# Edits to a nanobody modelled against a bacterial SRPBCC family protein

Target, a bacterial SRPBCC family protein: MKFSKEITINAPAEKVWDILAHKFTEVGSWARSIPHSVVNNEAQKVNNSPVGGRVCETSIGHISEEFIDYNEEGMTFSFKGVITSIMFSNVISTNTVEVIDENTSKVTVTPSIDLKVLGLLMYPLIRMSLSKTINEVLIDLKYFAENDRPSPEKLATQNNI

Starting nanobody, numbered sequentially along the chain: QVQLQESGGGLEQAGDSLRLSCAASGLTLSKAVMGWFRQAPGKEREFVAYIRSATGLTYYTNSVKGRFTISRDNAKNTVYLQMNSLKPEDTAVYYCARLPRARLGAKEDDADYWGQGTQVTVSS

Computed backbone of the complex, before any changes:
Amino acid sequence: MKFSKEITINAPAEKVWDILAHKFTEVGSWARSIPHSVVNNEAQKVNNSPVGGRVCETSIGHISEEFIDYNEEGMTFSFKGVITSIMFSNVISTNTVEVIDENTSKVTVTPSIDLKVLGLLMYPLIRMSLSKTINEVLIDLKYFAENDRPSPEKLATQNNI
Amino acid sequence: QVQLQESGGGLEQAGDSLRLSCAASGLTLSKAVMGWFRQAPGKEREFVAYIRSATGLTYYTNSVKGRFTISRDNAKNTVYLQMNSLKPEDTAVYYCARLPRARLGAKEDDADYWGQGTQVTVSS
């Protein structure tokens, strides 16, 4: 399973790159689907990445997300998701920031997941859920980059236990 | 070992042009952001310019914008600074640097590797 989602953000590409890449471990502060995130000090840096990885709390558990490629110059990176599942394996996400103009950028997220037998049976549900989660992350990124504060939807998740 | 070697410095007259080169060895520059800093006598080292070749983004300190052009040749592992319309206040030691996390308003602390520097002197 591999697909792309993108969003146009009314902020300079350098600002969006700073949020996504330089502040990689702070994703839990703005993404509604990630209540908490911390640095993974056991993951090794790749190509002078800011860290080796992060550990994210998600609806499907704690996931270690570890860089497998990092390109500061080209504003792109890839990470693997380290998780045990009976449905899928080899979780990879590629994130790219592109310049549209001085105050406008485009972010593309390309997940790649290998599905096991049970995952193949559940394909439409997994595809739909992953697509929804990525779209929500991109909407929250857009809000955060444009407003310098978390989205109202993100704040709602933090105020309700 | 990573080494950055600047060259092309010299004595010039105001209004003249000069091109600096920075050759890297022991490092592939294709995924790194490179830039130029300068240090005038008695001053702190200040940011001049950096470039992201893959995105086409360039950033310059205000005092050099429109006069200096930064460029990069990844095949040669080399960064260039074309300095046009030189002024006496451009007199400094120019340093090539690697910026592992490039940002607007880059400062000396944003760089992790430095060249030895090349002197540029501009007389009136």

All structures and outcomes described here are computed predictions, not experimental measurements.

## 1. Mutant T55S

T55S, in CDR2, outperforms the starting design in silico. The binder's Thr55 rests against the target's Met75, whereas serine, one methyl group smaller, only grazes Glu73, Met75 and Val99. Binder Tyr59 gains a hydrogen bond to target Glu14, and binder Leu57 stops packing against that glutamate. The smaller side chain may let the loop settle more favorably. This mutant becomes the parent sequence.

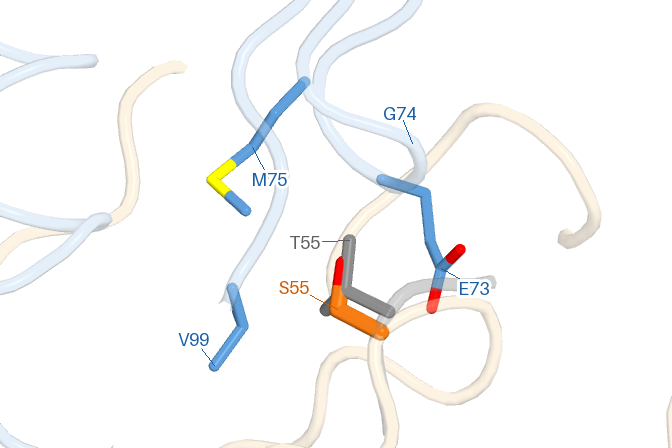
T55S, with the old side chain in gray, the new one in orange and target residues Glu73, Gly74, Met75 and Val99 in blue. These views use one predicted model apiece and draw its polar contacts as dashes; the text counts only contacts that most of the models share.

## 2. Mutant S53G/P100I

Together, S53G in CDR2 and P100I in CDR3 are predicted to boost binding. Gly53 keeps the backbone hydrogen bond that serine makes to target Glu73. Ile100 packs against Asn48 in a target loop, which proline hardly reaches.

Elsewhere in the binder, Arg52 now lies against Glu73 and bonds to its backbone, and Ser55 adds a backbone hydrogen bond to the same residue. Lys31 gives up its salt bridge with target Asp69, its packing against Asn71 and its backbone bond to Glu73. Glycine's flexibility and isoleucine's reach could each contribute. Both edits are carried forward.

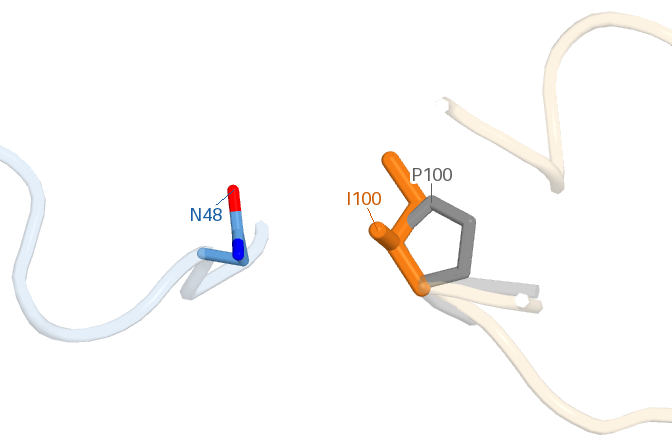
P100I, shown with target Asn48.

## 3. Mutant A54Y

With A54Y in CDR2, the modelled interaction gets much weaker. In the parent sequence, Ala54 hydrogen-bonds to target Glu73 through its backbone, but the mutant cannot be placed on the target with confidence. A backbone bond requires close approach, which a bulky aromatic ring may obstruct. Alanine stays.

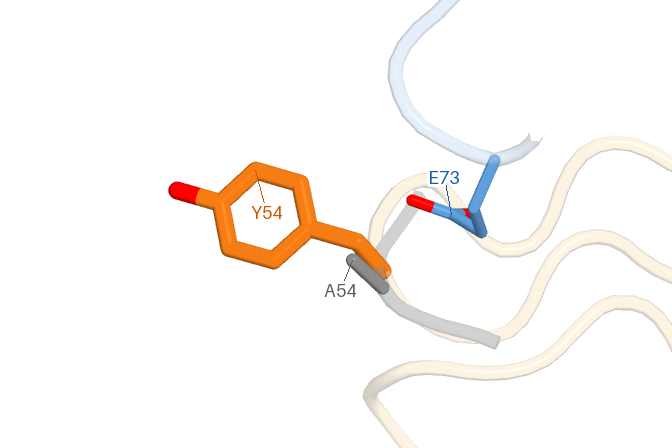
A54Y, shown with target Glu73.

## 4. Mutant V33P

The CDR1 edit V33P is far inferior by the score. Val33 sits against the target's helical Glu72 and Glu73, while proline makes only marginal contact with them. Binder Ser55 also loses its backbone bond to Glu73.

New contacts do not compensate: binder Arg52 packs against Glu14 and forms a salt bridge with Glu72, and binder Ala54 leans on Glu73. Valine's branched side chain probably fits the glutamate pair better, and proline may also distort the backbone. The edit is discarded.

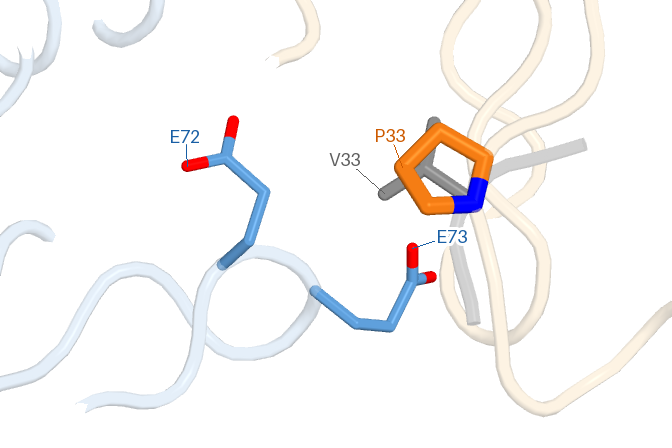
V33P, shown with target Glu72 and Glu73.

## 5. Mutant S30N/R98L

Combining S30N in CDR1 with R98L in CDR3 is expected to hurt considerably. Before and after, binder position 30 only skims target Glu73 and position 98 only skims Asn48, so the contacts do not explain the result. Removing arginine's charge might disturb the nanobody's own loop structure, but neither edit is tested alone. Neither is retained.

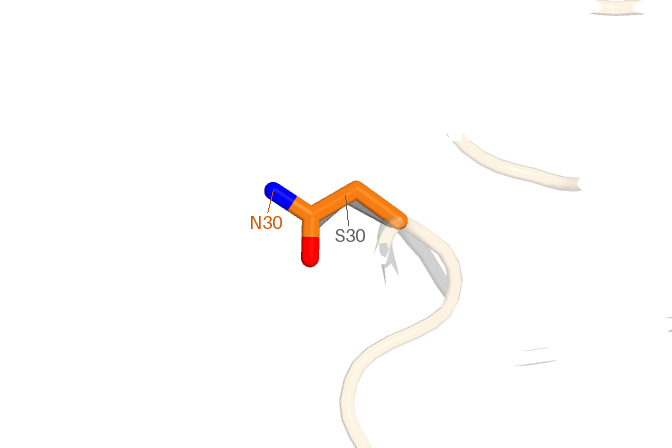
S30N, with no target residue near enough to be drawn.

## 6. Mutant Y50E/R103K

The mutant carrying Y50E in CDR2 and R103K in CDR3 underperforms badly in silico. In the parent sequence, Tyr50 hydrogen-bonds to target Glu14 and Arg103 brushes Asp18. No reliable binding arrangement emerges for the mutant. Placing a carboxylate near Glu14 could cause repulsion, although the more conservative lysine edit may also play a part. Both are dropped.

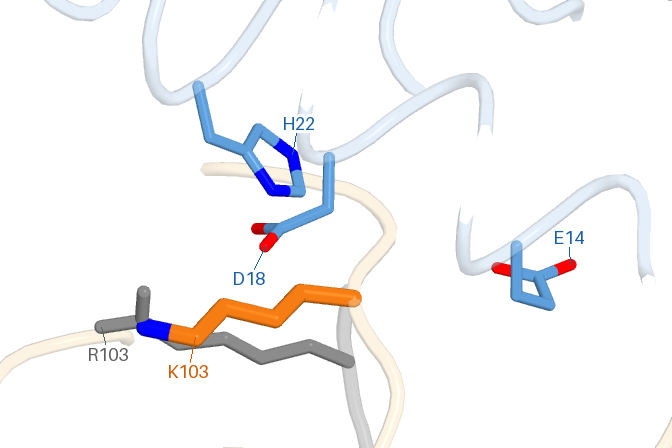
R103K, laid onto the earlier design's pose and shown with target Glu14, Asp18 and His22.

## 7. Mutant G53T

G53T leaves predicted binding essentially unchanged. The backbone hydrogen bond from binder Gly53 to target Glu73 gives way to a faint contact from threonine. That particular bond therefore seems dispensable, and this CDR2 position accepts a small branched residue. The parent sequence keeps glycine.

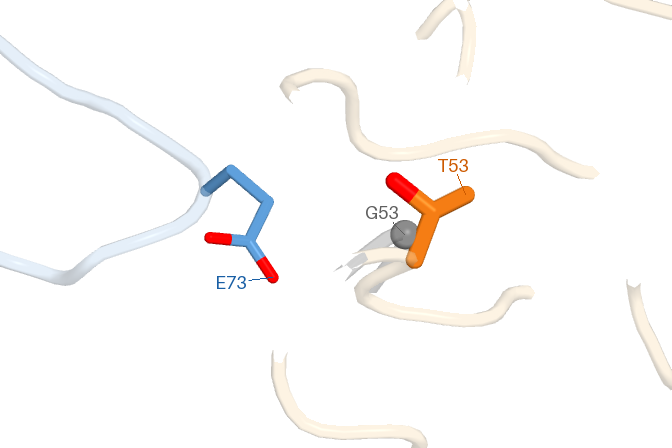
G53T, shown with target Glu73.

## 8. Mutant V33K/D112S

V33K in CDR1, paired with D112S in CDR3, is predicted to diminish binding sharply. Val33 originally packs against target Glu72 and Glu73, and Asp112 has only a glancing contact with Asn48. The mutant has no dependable pose.

Lysine might appear well matched to two glutamates, but its long, flexible chain may fit poorly where compact valine sits. This would agree with the proline result, though D112S could share responsibility. The pair is set aside.

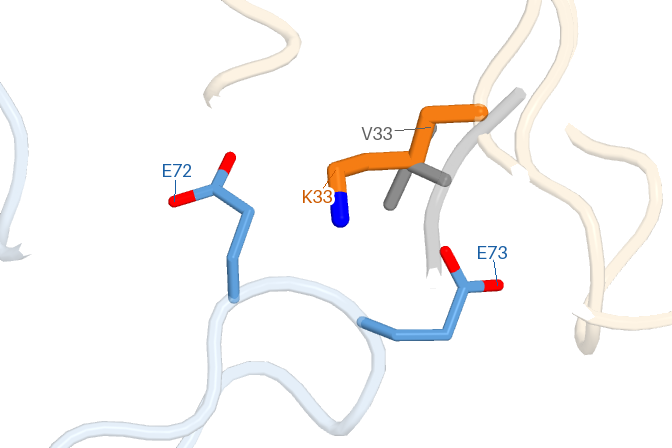
V33K, shown with target Glu72 and Glu73.

## 9. Mutant K31T

By the score, the CDR1 edit K31T is on a par with the parent sequence. Lysine and threonine both lie at the fringe of target Glu73. Binder Lys31 has already lost its salt bridge with target Asp69 in mutant 2, which may be why its charge matters little now. The edit is not adopted.

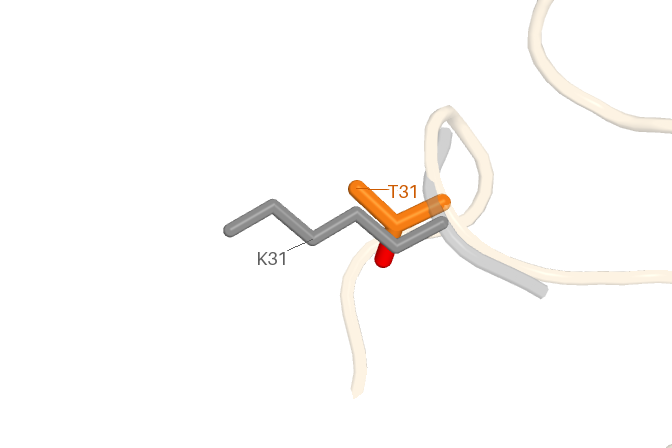
K31T, with no target residue within drawing range.

## 10. Mutant K31L/S55G

The modelled interaction weakens markedly when K31L in CDR1 accompanies S55G in CDR2. Leu31, like lysine, scarcely meets target Glu73. Gly55 loses serine's backbone bond to Glu73 and has no stable target contact, although binder Arg52 gains a salt bridge with Glu72.

Since position 31 tolerates threonine, S55G is the likelier cause, perhaps by making the loop too flexible. A penalty from leucine cannot be excluded. The parent sequence stands.

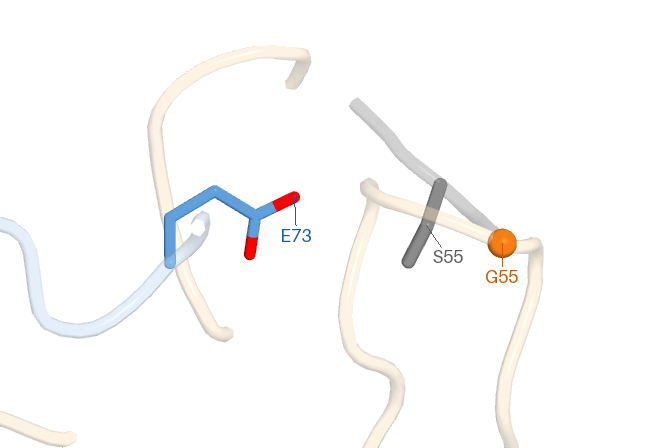
S55G, shown with target Glu73.

## 11. Mutant G53R/R101S

G53R in CDR2 and R101S in CDR3 give a mutant that is greatly inferior by the score. Arg53 preserves the backbone bond to target Glu73, and Ser101 still contacts target His22.

The contact changes lie elsewhere. Binder Arg52 loses its packing and hydrogen bond with Glu73, instead lying against Glu14 and forming a salt bridge with Glu72. Binder Ser55 loses its bond to Glu73 as well. A bulky residue at 53 may displace CDR2, or shortening residue 101 may loosen CDR3. Neither edit is kept.

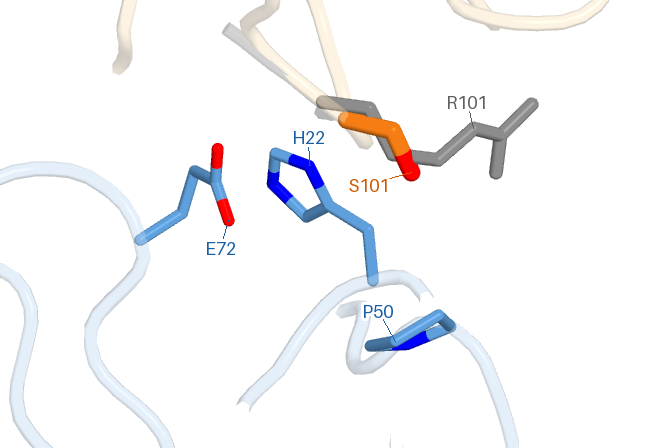
R101S, shown with target His22, Pro50 and Glu72.

## 12. Mutant A54S

A54S is expected neither to help nor to hurt. Serine makes the same backbone hydrogen bond to target Glu73 as alanine. Set beside the tyrosine result, this suggests that size matters more than polarity at binder position 54. Alanine is retained.

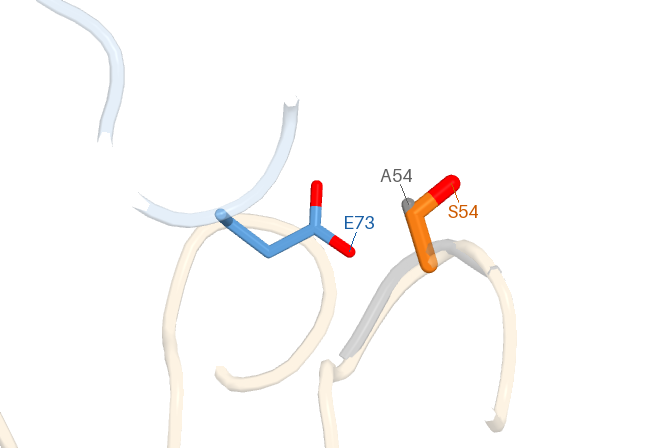
A54S, shown with target Glu73.

## 13. Mutant Y59S

In silico, the CDR2 edit Y59S performs about as well as the parent sequence. Tyr59 both packs against and hydrogen-bonds to target Glu14, while serine keeps only the hydrogen bond. Binder Arg52 loses its salt bridge with Glu14, and binder Gly53 its backbone bond to Glu73. These contacts apparently contribute little. The edit is not carried forward.

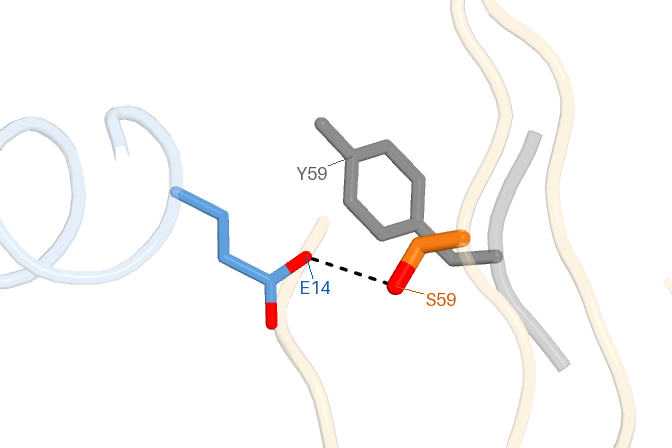
Y59S, shown with target Glu14.

## 14. Mutant A32S/Y50S

A32S in CDR1 with Y50S in CDR2 makes no appreciable difference to the modelled interaction. Binder position 32 remains at the margin of target Glu73, and Ser50 is too distant from Glu14 to keep tyrosine's hydrogen bond. The loss in mutant 6 thus more plausibly reflects the added negative charge, or R103K, than the missing tyrosine. The parent sequence is unchanged.

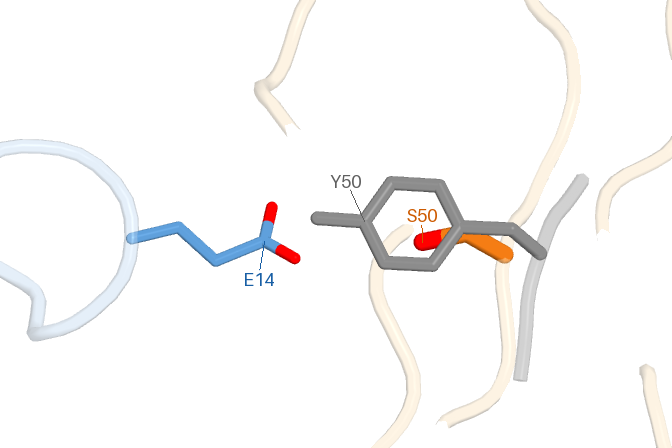
Y50S, shown with target Glu14.

## 15. Mutant A32D/R103G

The combination of A32D in CDR1 and R103G in CDR3 is superior by the score. Asp32, like alanine, only grazes target Glu73. Gly103 exchanges arginine's light contact with Asp18 for equally light ones with Glu14 and His22.

The gains appear in neighboring binder residues, as Arg101 packs against target Pro50 and Leu104 against target Lys15. Meanwhile, binder Tyr50 and Arg52 lose their polar links to Glu14, and binder Gly53 its bond to Glu73. Glycine may let CDR3 settle closer, but its effect is not separated from that of A32D. Both edits are kept.

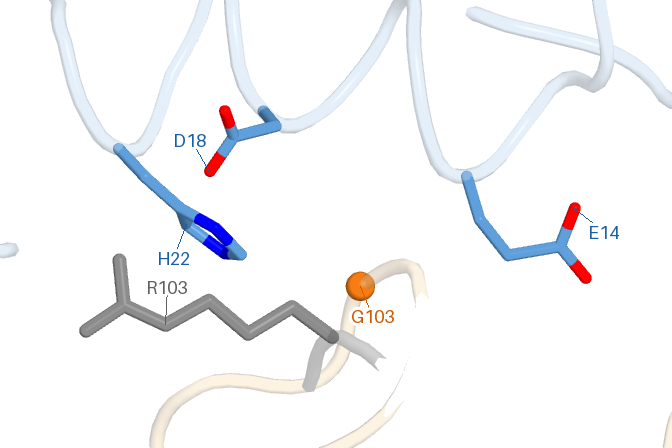
R103G, shown with target Glu14, Asp18 and His22.

Mutant 15 is the best design overall. It carries A32D, S53G, T55S, P100I and R103G, far outperforms the starting design in silico, and has a confidently predicted interface.

Final sequence: QVQLQESGGGLEQAGDSLRLSCAASGLTLSKDVMGWFRQAPGKEREFVAYIRGASGLTYYTNSVKGRFTISRDNAKNTVYLQMNSLKPEDTAVYYCARLIRAGLGAKEDDADYWGQGTQVTVSS

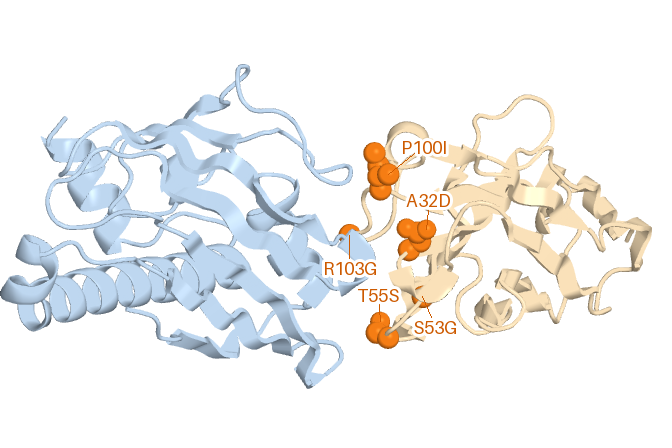
The whole final complex, with the target in pale blue, the binder in pale orange and side chains that differ from the start as orange spheres.

The predictions favor a binder that grips target Glu72 and Glu73 largely through packing and backbone hydrogen bonds. Compact Val33 lies against both glutamates, and Arg52 bonds to their backbones while packing against Glu73 and Met75. The binder's backbone reaches Glu73 at positions 54 and 55, and Glu72 at Ala102. Small side chains suit CDR2: glycine or threonine at 53, alanine or serine at 54, and serine at 55.

Around this core, the models favor nonpolar contacts from binder Leu57 to target Val99, Ile100 to Asn48, and Leu104 to the aliphatic stem of Lys15. Binder Arg101 spans target His22 and Pro50 and bonds to the backbones of Asn48 and Ser49, with flexible Gly103 nearby.

The clearest edits to avoid are proline at 33 and a bulky ring at 54. Lysine at 33, glutamate at 50, arginine at 53, glycine at 55 and the loss of Arg98 or Arg101 are also suspect, though each is tested only alongside another edit. Adding charge pairs is no sure route to better predicted binding: bonds to target Glu14 appear expendable, and a new salt bridge from binder Arg52 to Glu72 repeatedly accompanies much poorer outcomes.